The starting design is a 66-residue minibinder with two helices and a trailing loop, set against a mostly helical face of its target, a DUF1987 domain-containing protein from Bacteroidota.

Starting design: SRERRREFWMELDEQMEKLRAQLRRLRNSPDAGSPAVQSDIATVLSLLAILGDDEFIPEDAQPDDQ

Target: MNSLIIAETLETPEINFNSDAGILKITGRAYSSDITVFYKNLSAWLDEYINDPKDTTVELNLDYYNSVFHKLLFNFLKKCKSVLEKDKKLVIKWYYNDGDEDSIDASINYAKSLDYPIEKIELE

Modelled complex:
């Protein structure tokens, strides 16, 4: 299957999902001004990927995003857990800036709600 | 803060209303029976379910304790 690459805009993050490497990156800002197209693209790709996944690493480098996007991201990460049912590894990495306690708290909330660990990585 | 919590629920309500309006438009379309419109209907229904689910409450909906 093909990789999914969507360029960053002022309102939407960069998406770089590499199916060959099993590395799924979401970087930047997310405002949910038009969530239908964004959701449809990500969910369609992910639904195909999880049918025959690789060992998977999700990398989240989120600058600023609204609460609606948080619900979409949670649903996305929950689907990523299905790679475990295919005997593949799943690692979720959350990148944050030094002193950004709100970002760290968000990562803890995601991990608790997913019932799955999230590796917190400080940006240099 | 109370402002961030209020903004969360306002944003959620706004998106839900946009999605409901889109759903009505799709169902009333002359092409409503087509596979493409049915796919769009399914997408909007999935989004309504995700946004209406209380399984996850984002951290910015918490009280401001600063």
């Amino acid at each position: 299957m093909n990789s999914l690459i969507i360029a960053e805009t002022l309102e939407t993050p960069e998406i770089n999902f590499n199916s060959d490497a099993g590395i799924l990156k979401i970087t930047g800002r997310a405002y949910s001004s038009d969530i239908t197209v964004f959701y449809k693209n990500l969910s369609a790709w992910l639904d195909e990927y999880i049918n025959d996944p690789k060992d998977t690493t999700v990398e989240l480098n989120l600058d600023y995003y609204n609460s609606v996007f948080h619900k979409l991201l949670f649903n996305f990460l929950k689907k990523c857990k299905s790679v475990l049912e295919k005997d593949k590894k799943l690692v979720i990495k959350w990148y944050y800036n030094d002193g950004d306690e709100d970002s760290i708290d968000a990562s803890i909330n995601y991990a608790k709600s997913l019932d799955y660990p999230i590796e917190k990585i400080e940006l240099e | 803060s109370r402002e961030r919590r209020r903004e969360f629920w306002m944003e959620l309500d706004e998106q839900m209303e946009k999605l409901r309006a889109q759903l009505r438009r799709l169902r009333n379309s002359p092409d409503a029976g087509s596979p493409a419109v049915q796919s769009d209907i399914a997408t909007v229904l999935s989004l309504l379910a995700i946004l209406g689910d209380d399984e996850f409450i984002p951290e910015d909906a918490q009280p401001d304790d600063q």

From the binder's first helix, Phe8, Leu12 and Gln15 meet target Ser67, Lys71 and Val68, respectively. From the second, Leu47, Ile50 and Leu51 cover a patch around target Ile35, Tyr39 and Val68, while Asp40 pairs with target Lys40. The loop runs past target Phe74, Lys78 and Asn109.

All structures and outcomes here are a model's predictions, not measurements, and real binding may differ. Each design is made from and compared with the best so far, called the working design.

## Design 1: positions 4 and 50

Isoleucine goes in place of Arg4, which grazes target Asp102, and threonine in place of Ile50, which rests against target Tyr39, Lys71 and Asn75. Predicted affinity decreases sharply, and the binder cannot be placed reliably. A smaller, polar residue at 50 may weaken hydrophobic packing, though neither replacement is tested alone.

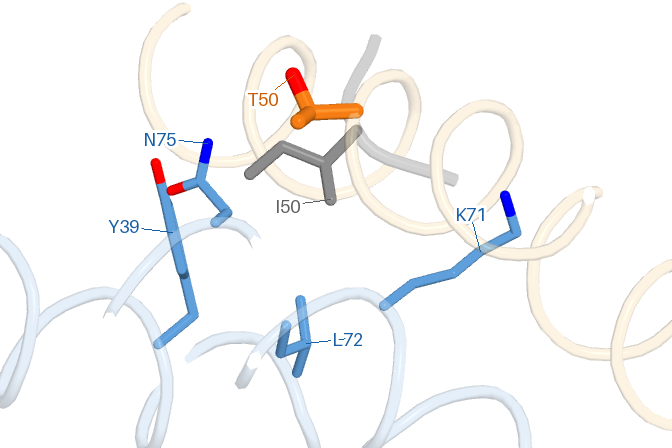
Threonine (orange) in place of Ile50 (gray), overlaid on the earlier pose, with target Tyr39, Lys71, Leu72 and Asn75 (blue). Only one of the repeated predictions is pictured each time, with dashes for its possible hydrogen bonds; the discussion ignores those that don't recur across predictions.

## Design 2: positions 51 and 60

This design has glutamate in place of Leu51, which contacts target Val68 and Lys71, and leucine in place of Asp60, which has no lasting partner. The predicted loss is large, and the binding mode uncertain. Burying a charge beside a valine is costly, making Glu51 the likelier cause.

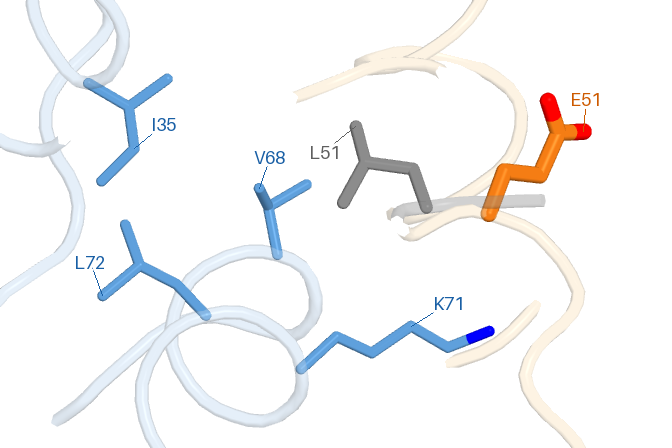
Glutamate in place of Leu51, with target Ile35, Val68, Lys71 and Leu72.

## Design 3: positions 11, 43 and 47

Methionine goes in place of Glu11, which hydrogen-bonds to target Asn66. With it come glutamate in place of Thr43, against target Tyr39 and Lys40, and isoleucine in place of Leu47, against target Ile35, Thr36 and Tyr39. The design underperforms in silico. Without a dependable pose, a lost hydrogen bond, a new charge and altered branching all remain possible reasons.

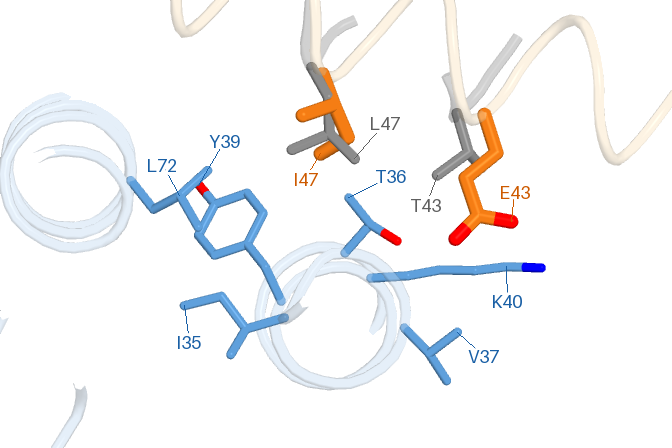
Isoleucine in place of Leu47 and glutamate in place of Thr43, near target Ile35, Thr36, Tyr39 and Lys40.

## Design 4: position 60

Serine is tried in place of the unpartnered Asp60. Predicted affinity holds about level. Ser60 also finds no partner, although binder Thr43 now touches target Thr36. The aspartate seems dispensable.

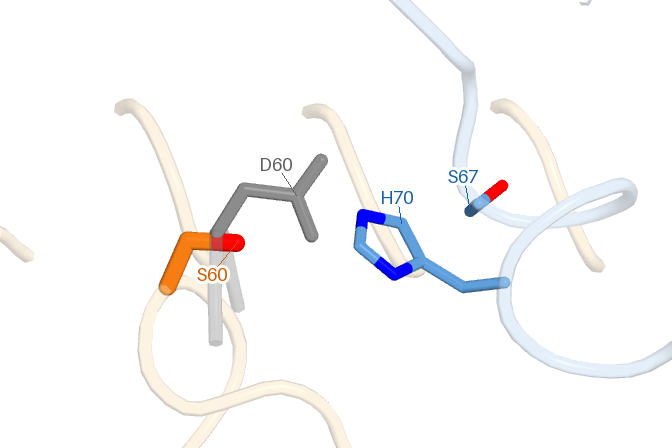
Serine in place of Asp60, with target Ser67 and His70.

## Design 5: position 53

Glutamate goes in place of Asp53, whose backbone hydrogen-bonds to target Lys71. The prediction is essentially unchanged. The bond survives, presumably because a slightly longer side chain leaves the main chain undisturbed.

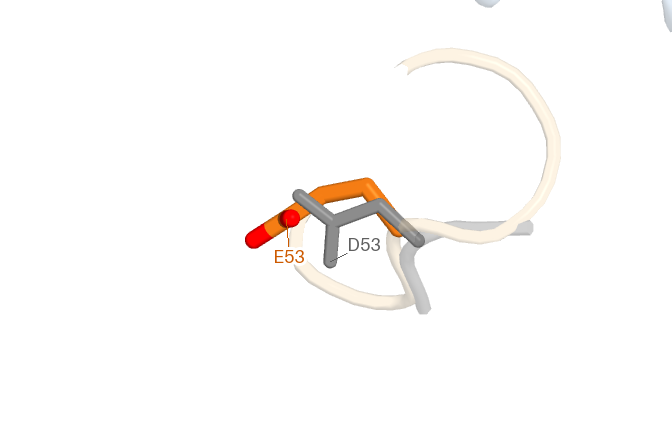
Glutamate in place of Asp53, with no target residue near enough to show.

## Design 6: position 59

Here glutamine stands in place of Glu59, which just reaches target Asn109. The design performs comparably in silico. Gln59 settles against that asparagine, binder Gln15 bonds to the backbone of target Ser33, and binder Thr43 meets target Thr36. Extra contacts need not bring a predicted gain.

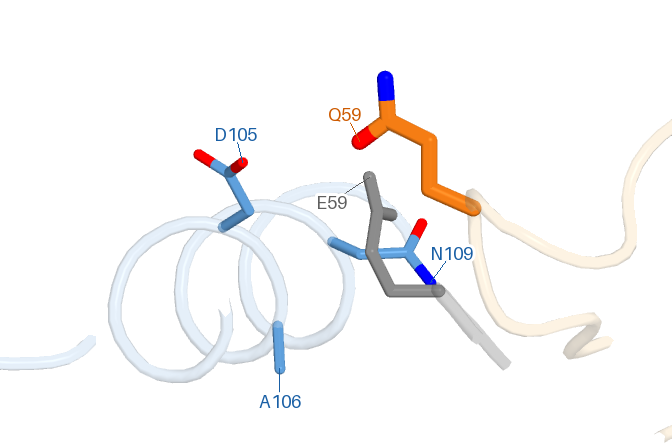
Glutamine in place of Glu59, with target Asp105, Ala106 and Asn109.

## Design 7: positions 47, 55 and 60

Threonine goes in place of Leu47, on the patch around target Ile35, and asparagine in place of the free Asp60. Tyrosine goes in place of Glu55, which touches target Phe74 and forms a salt bridge with target Lys78. Predicted affinity decreases, and no clear pose emerges. Reduced hydrophobic surface at 47 or the missing charge at 55 could be responsible.

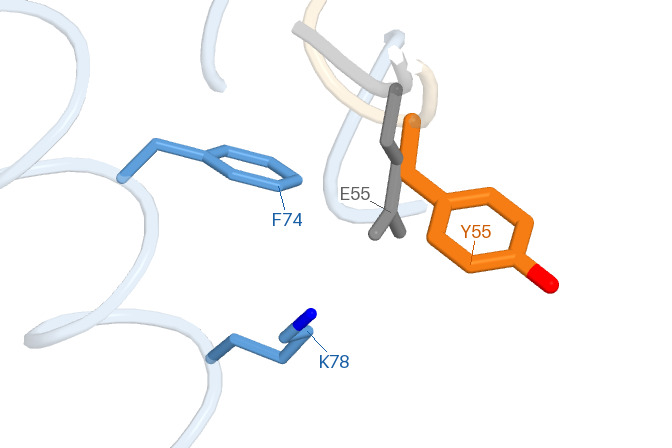
Tyrosine in place of Glu55, with target Phe74 and Lys78.

## Design 8: positions 22 and 57

The replacements are phenylalanine in place of Gln22, which hydrogen-bonds to target Thr36, and histidine in place of Ile57, whose backbone bonds to target Asn109. Predicted affinity hardly moves. Phe22 only brushes the threonine, while His57 keeps the backbone bond. New contacts elsewhere, including a backbone bond from binder Pro58 to target Asn109, bring no net benefit.

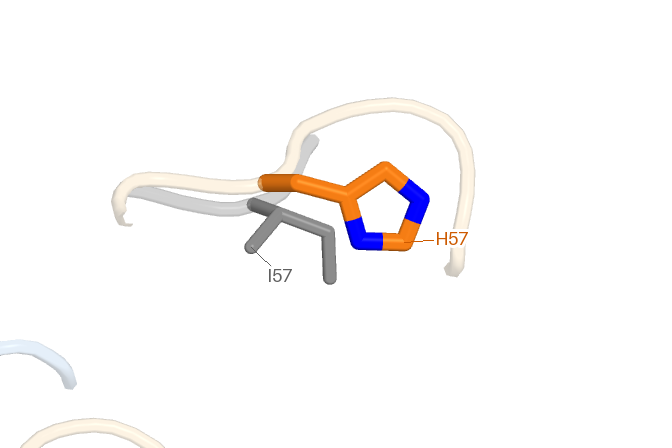
Histidine in place of Ile57, with no target residue within drawing distance.

## Design 9: positions 47 and 53

Lysine goes in place of Leu47, which lies against target Ile35, Thr36 and Tyr39, and tryptophan in place of Asp53, the backbone partner of target Lys71. A large predicted loss follows, with no trustworthy placement. Charge on a largely nonpolar patch is a plausible cause, as is bulk in the loop.

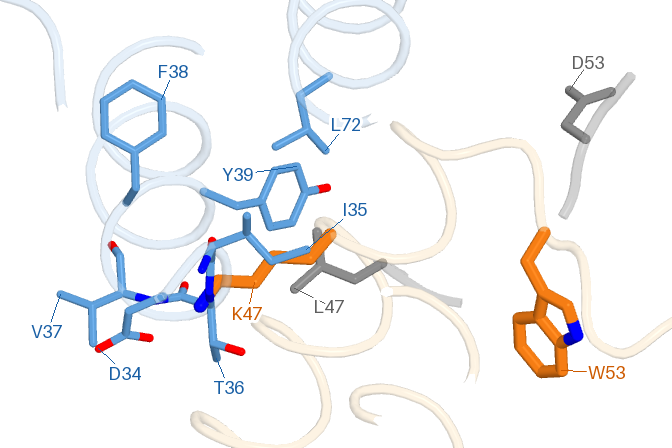
Lysine in place of Leu47 and tryptophan in place of Asp53, overlaid on the earlier pose near target Ile35, Thr36 and Tyr39.

## Design 10: positions 19 and 55

Valine stands in place of Leu19, which skims target Ile35 and Thr36, and alanine in place of Glu55, the partner of target Phe74 and Lys78. The design underperforms badly in silico, and its pose is unresolved. Alanine cannot form the salt bridge, which may explain this, but valine also suits helices less well than leucine.

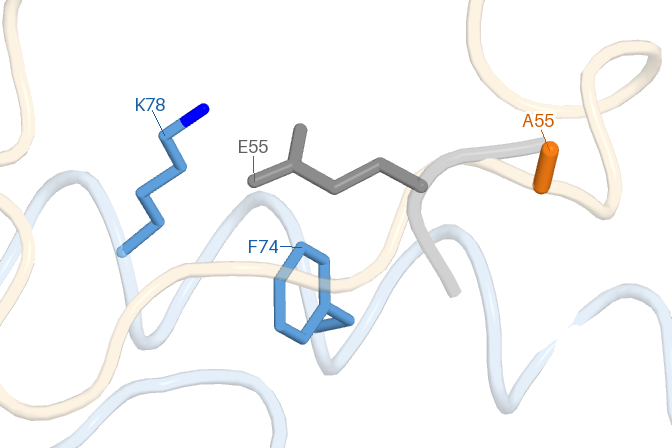
Alanine in place of Glu55, overlaid on the earlier pose with target Phe74 and Lys78.

## Design 11: position 22

Leucine is tried in place of Gln22, the hydrogen-bond partner of target Thr36. There is no clear predicted change. Like phenylalanine, leucine makes only a glancing contact, so that bond probably contributes little. The starting design is still the working design.

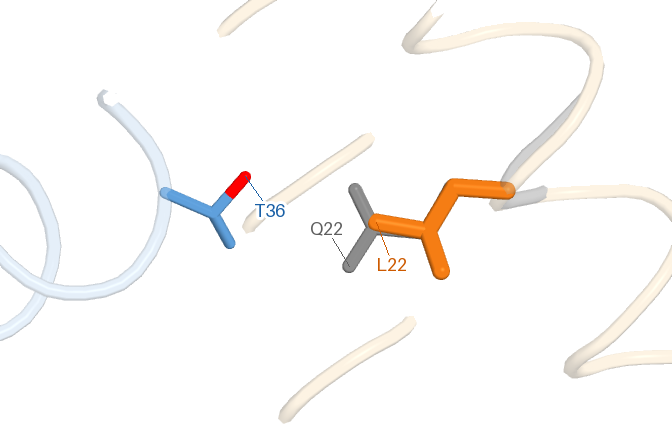
Leucine in place of Gln22, with target Thr36.

## Design 12: positions 15 and 53

Methionine goes in place of Gln15, which touches target Val68, and serine in place of Asp53, bonded through its backbone to target Lys71. Predicted affinity increases, and this becomes the working design.

Met15 spans target Ile35 and Val68, while Ser53 keeps the backbone bond. Binder Glu11 and Leu12 gain contact with target Ser67, and the leucine with target Val68 too. A flexible, nonpolar methionine plausibly suits this hydrophobic spot better than an amide, although serine may share the credit.

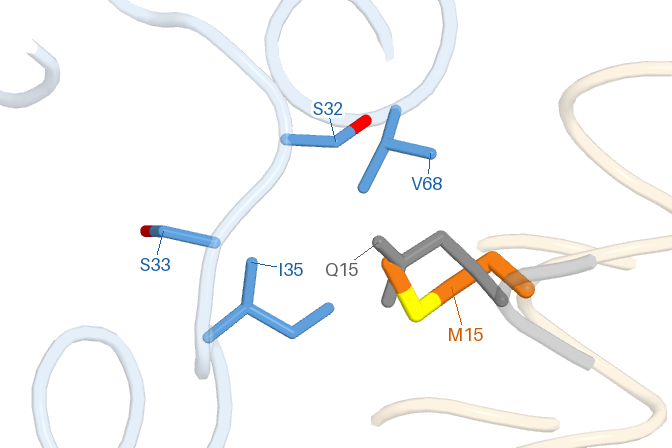
Methionine in place of Gln15, with target Ser32, Ser33, Ile35 and Val68.

## Design 13: positions 11, 53 and 57

Histidine goes in place of Glu11, now hydrogen-bonded to target Ser67. Methionine in place of Ser53 and glutamate in place of Ile57 alter residues whose backbones bond to target Lys71 and Asn109, respectively. Predicted affinity decreases steeply, leaving the pose in doubt. Disrupted hydrogen bonding at 11 is one candidate, but the loop replacements cannot be excluded.

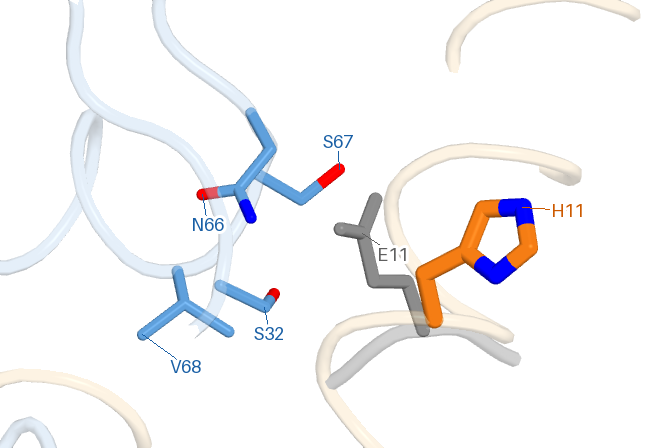
Histidine in place of Glu11, overlaid on the earlier pose with target Ser32, Asn66, Ser67 and Val68.

## Design 14: positions 51, 59 and 62

This design has tyrosine in place of Leu51, against target Val68 and Lys71, serine in place of Glu59, which grazes target Asn109, and tyrosine in place of the unengaged Gln62. It underperforms by a wide margin in silico, with no reliable complex. The space that fits Leu51 may be too tight for an aromatic ring.

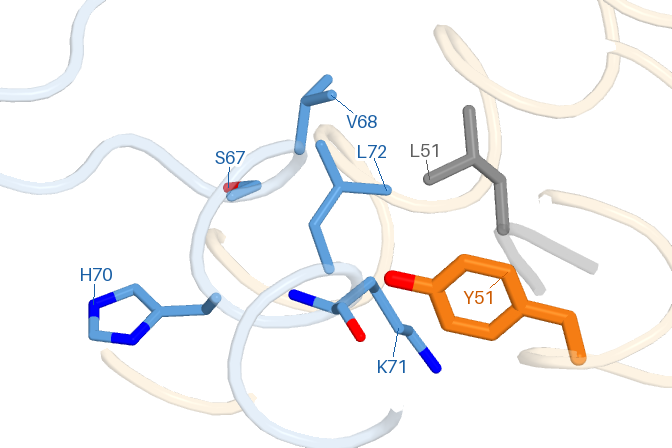
Tyrosine in place of Leu51, overlaid on the earlier pose near target Val68, Lys71 and Leu72.

## Design 15: position 56

Glycine goes in place of Phe56, which contacts target His70, Phe74, Asn109, Tyr110 and Ser113 and bonds through its backbone to target Lys71. The result is a predicted gain, and Gly56 joins the working design.

The glycine backbone bonds to target His70, against which binder Pro58 now rests. Binder Glu55 takes over the backbone bond to target Lys71, while losing its packing against target Lys78. Contacts alone do not explain why removing the ring helps. Glycine's flexibility may let the loop settle with less strain.

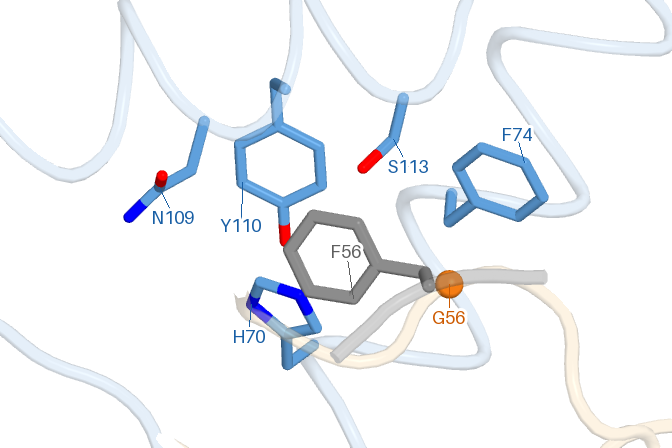
Glycine in place of Phe56, with target His70, Phe74, Asn109, Tyr110 and Ser113.

## Design 16: positions 19 and 53

Tyrosine stands in place of Leu19, which brushes target Thr36, and tryptophan in place of Ser53, still bonded to target Lys71. The predicted loss is large, and the placement uncertain. Either ring could cause crowding. Both designs with Trp53 fare poorly, but neither isolates it.

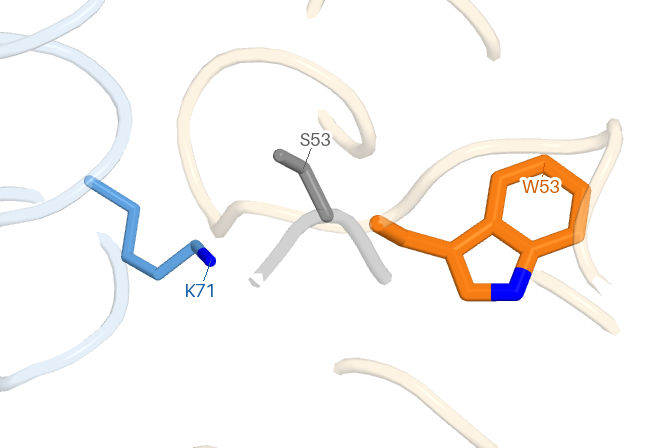
Tryptophan in place of Ser53, overlaid on the earlier pose with target Lys71.

## Design 17: positions 46, 60 and 64

Aspartate goes in place of Ser46, which touches target Tyr39, with tyrosine in place of Asp60 and glutamate in place of Asp64, both without stable partners. The design outperforms the working design in silico and succeeds it. Asp46 keeps the same contact, Tyr60 and Glu64 remain free, and binder Phe8 gains target His70. These small shifts leave the improvement unexplained.

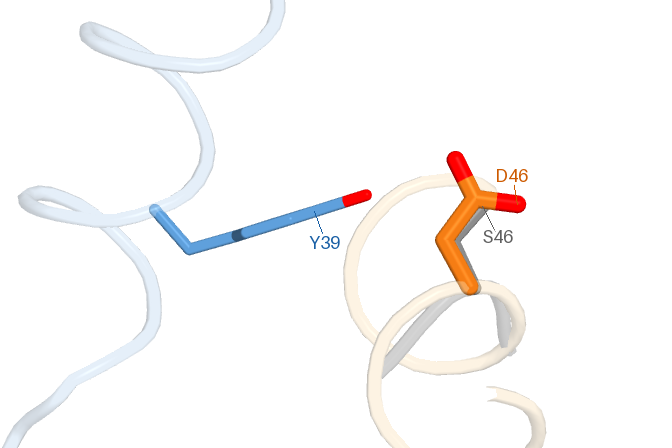
Aspartate in place of Ser46, with target Tyr39.

## The resulting binder

Design 17 is the best overall, with a confidently modelled interface and a large predicted gain over the start. It carries Met15, Asp46, Ser53, Gly56, Tyr60 and Glu64.

Final sequence: SRERRREFWMELDEMMEKLRAQLRRLRNSPDAGSPAVQSDIATVLDLLAILGSDEGIPEYAQPEDQ

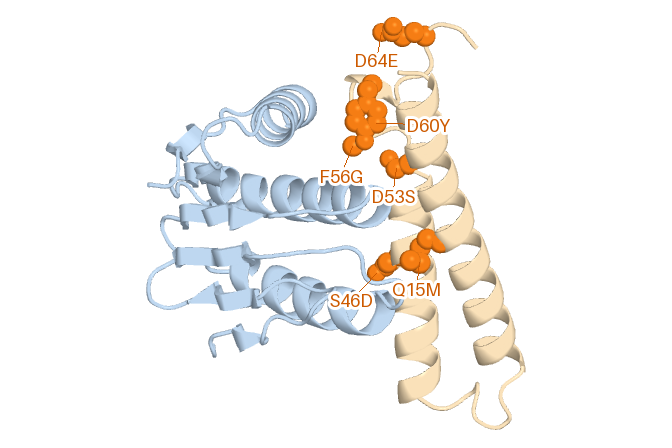
The final complex, with the target pale blue, the binder pale orange and the replaced side chains as orange spheres.

The predictions favor a nonpolar core of binder Phe8, Leu12, Met15, Leu47, Ile50 and Leu51, covering the surface around target Ile35, Tyr39, Val68 and Lys71. At its rim, the favored design sets acidic side chains at 40, 55 and 59 opposite target Lys40, Lys78 and Lys112, though glutamine at 59 is tolerated in the starting design. Binder Glu11 hydrogen-bonds to target Ser67. In the loop, the predictions favor glycine at 56, a modest polar residue at 53, and backbone bonds to target Lys71. Binder positions 22 and 60 appear permissive.

They argue against polar or charged residues at binder positions 47, 50 and 51, large rings at 51 or 53, and removing the acid at 11 or 55. Each of these cautions is an inference from replacements made in combination.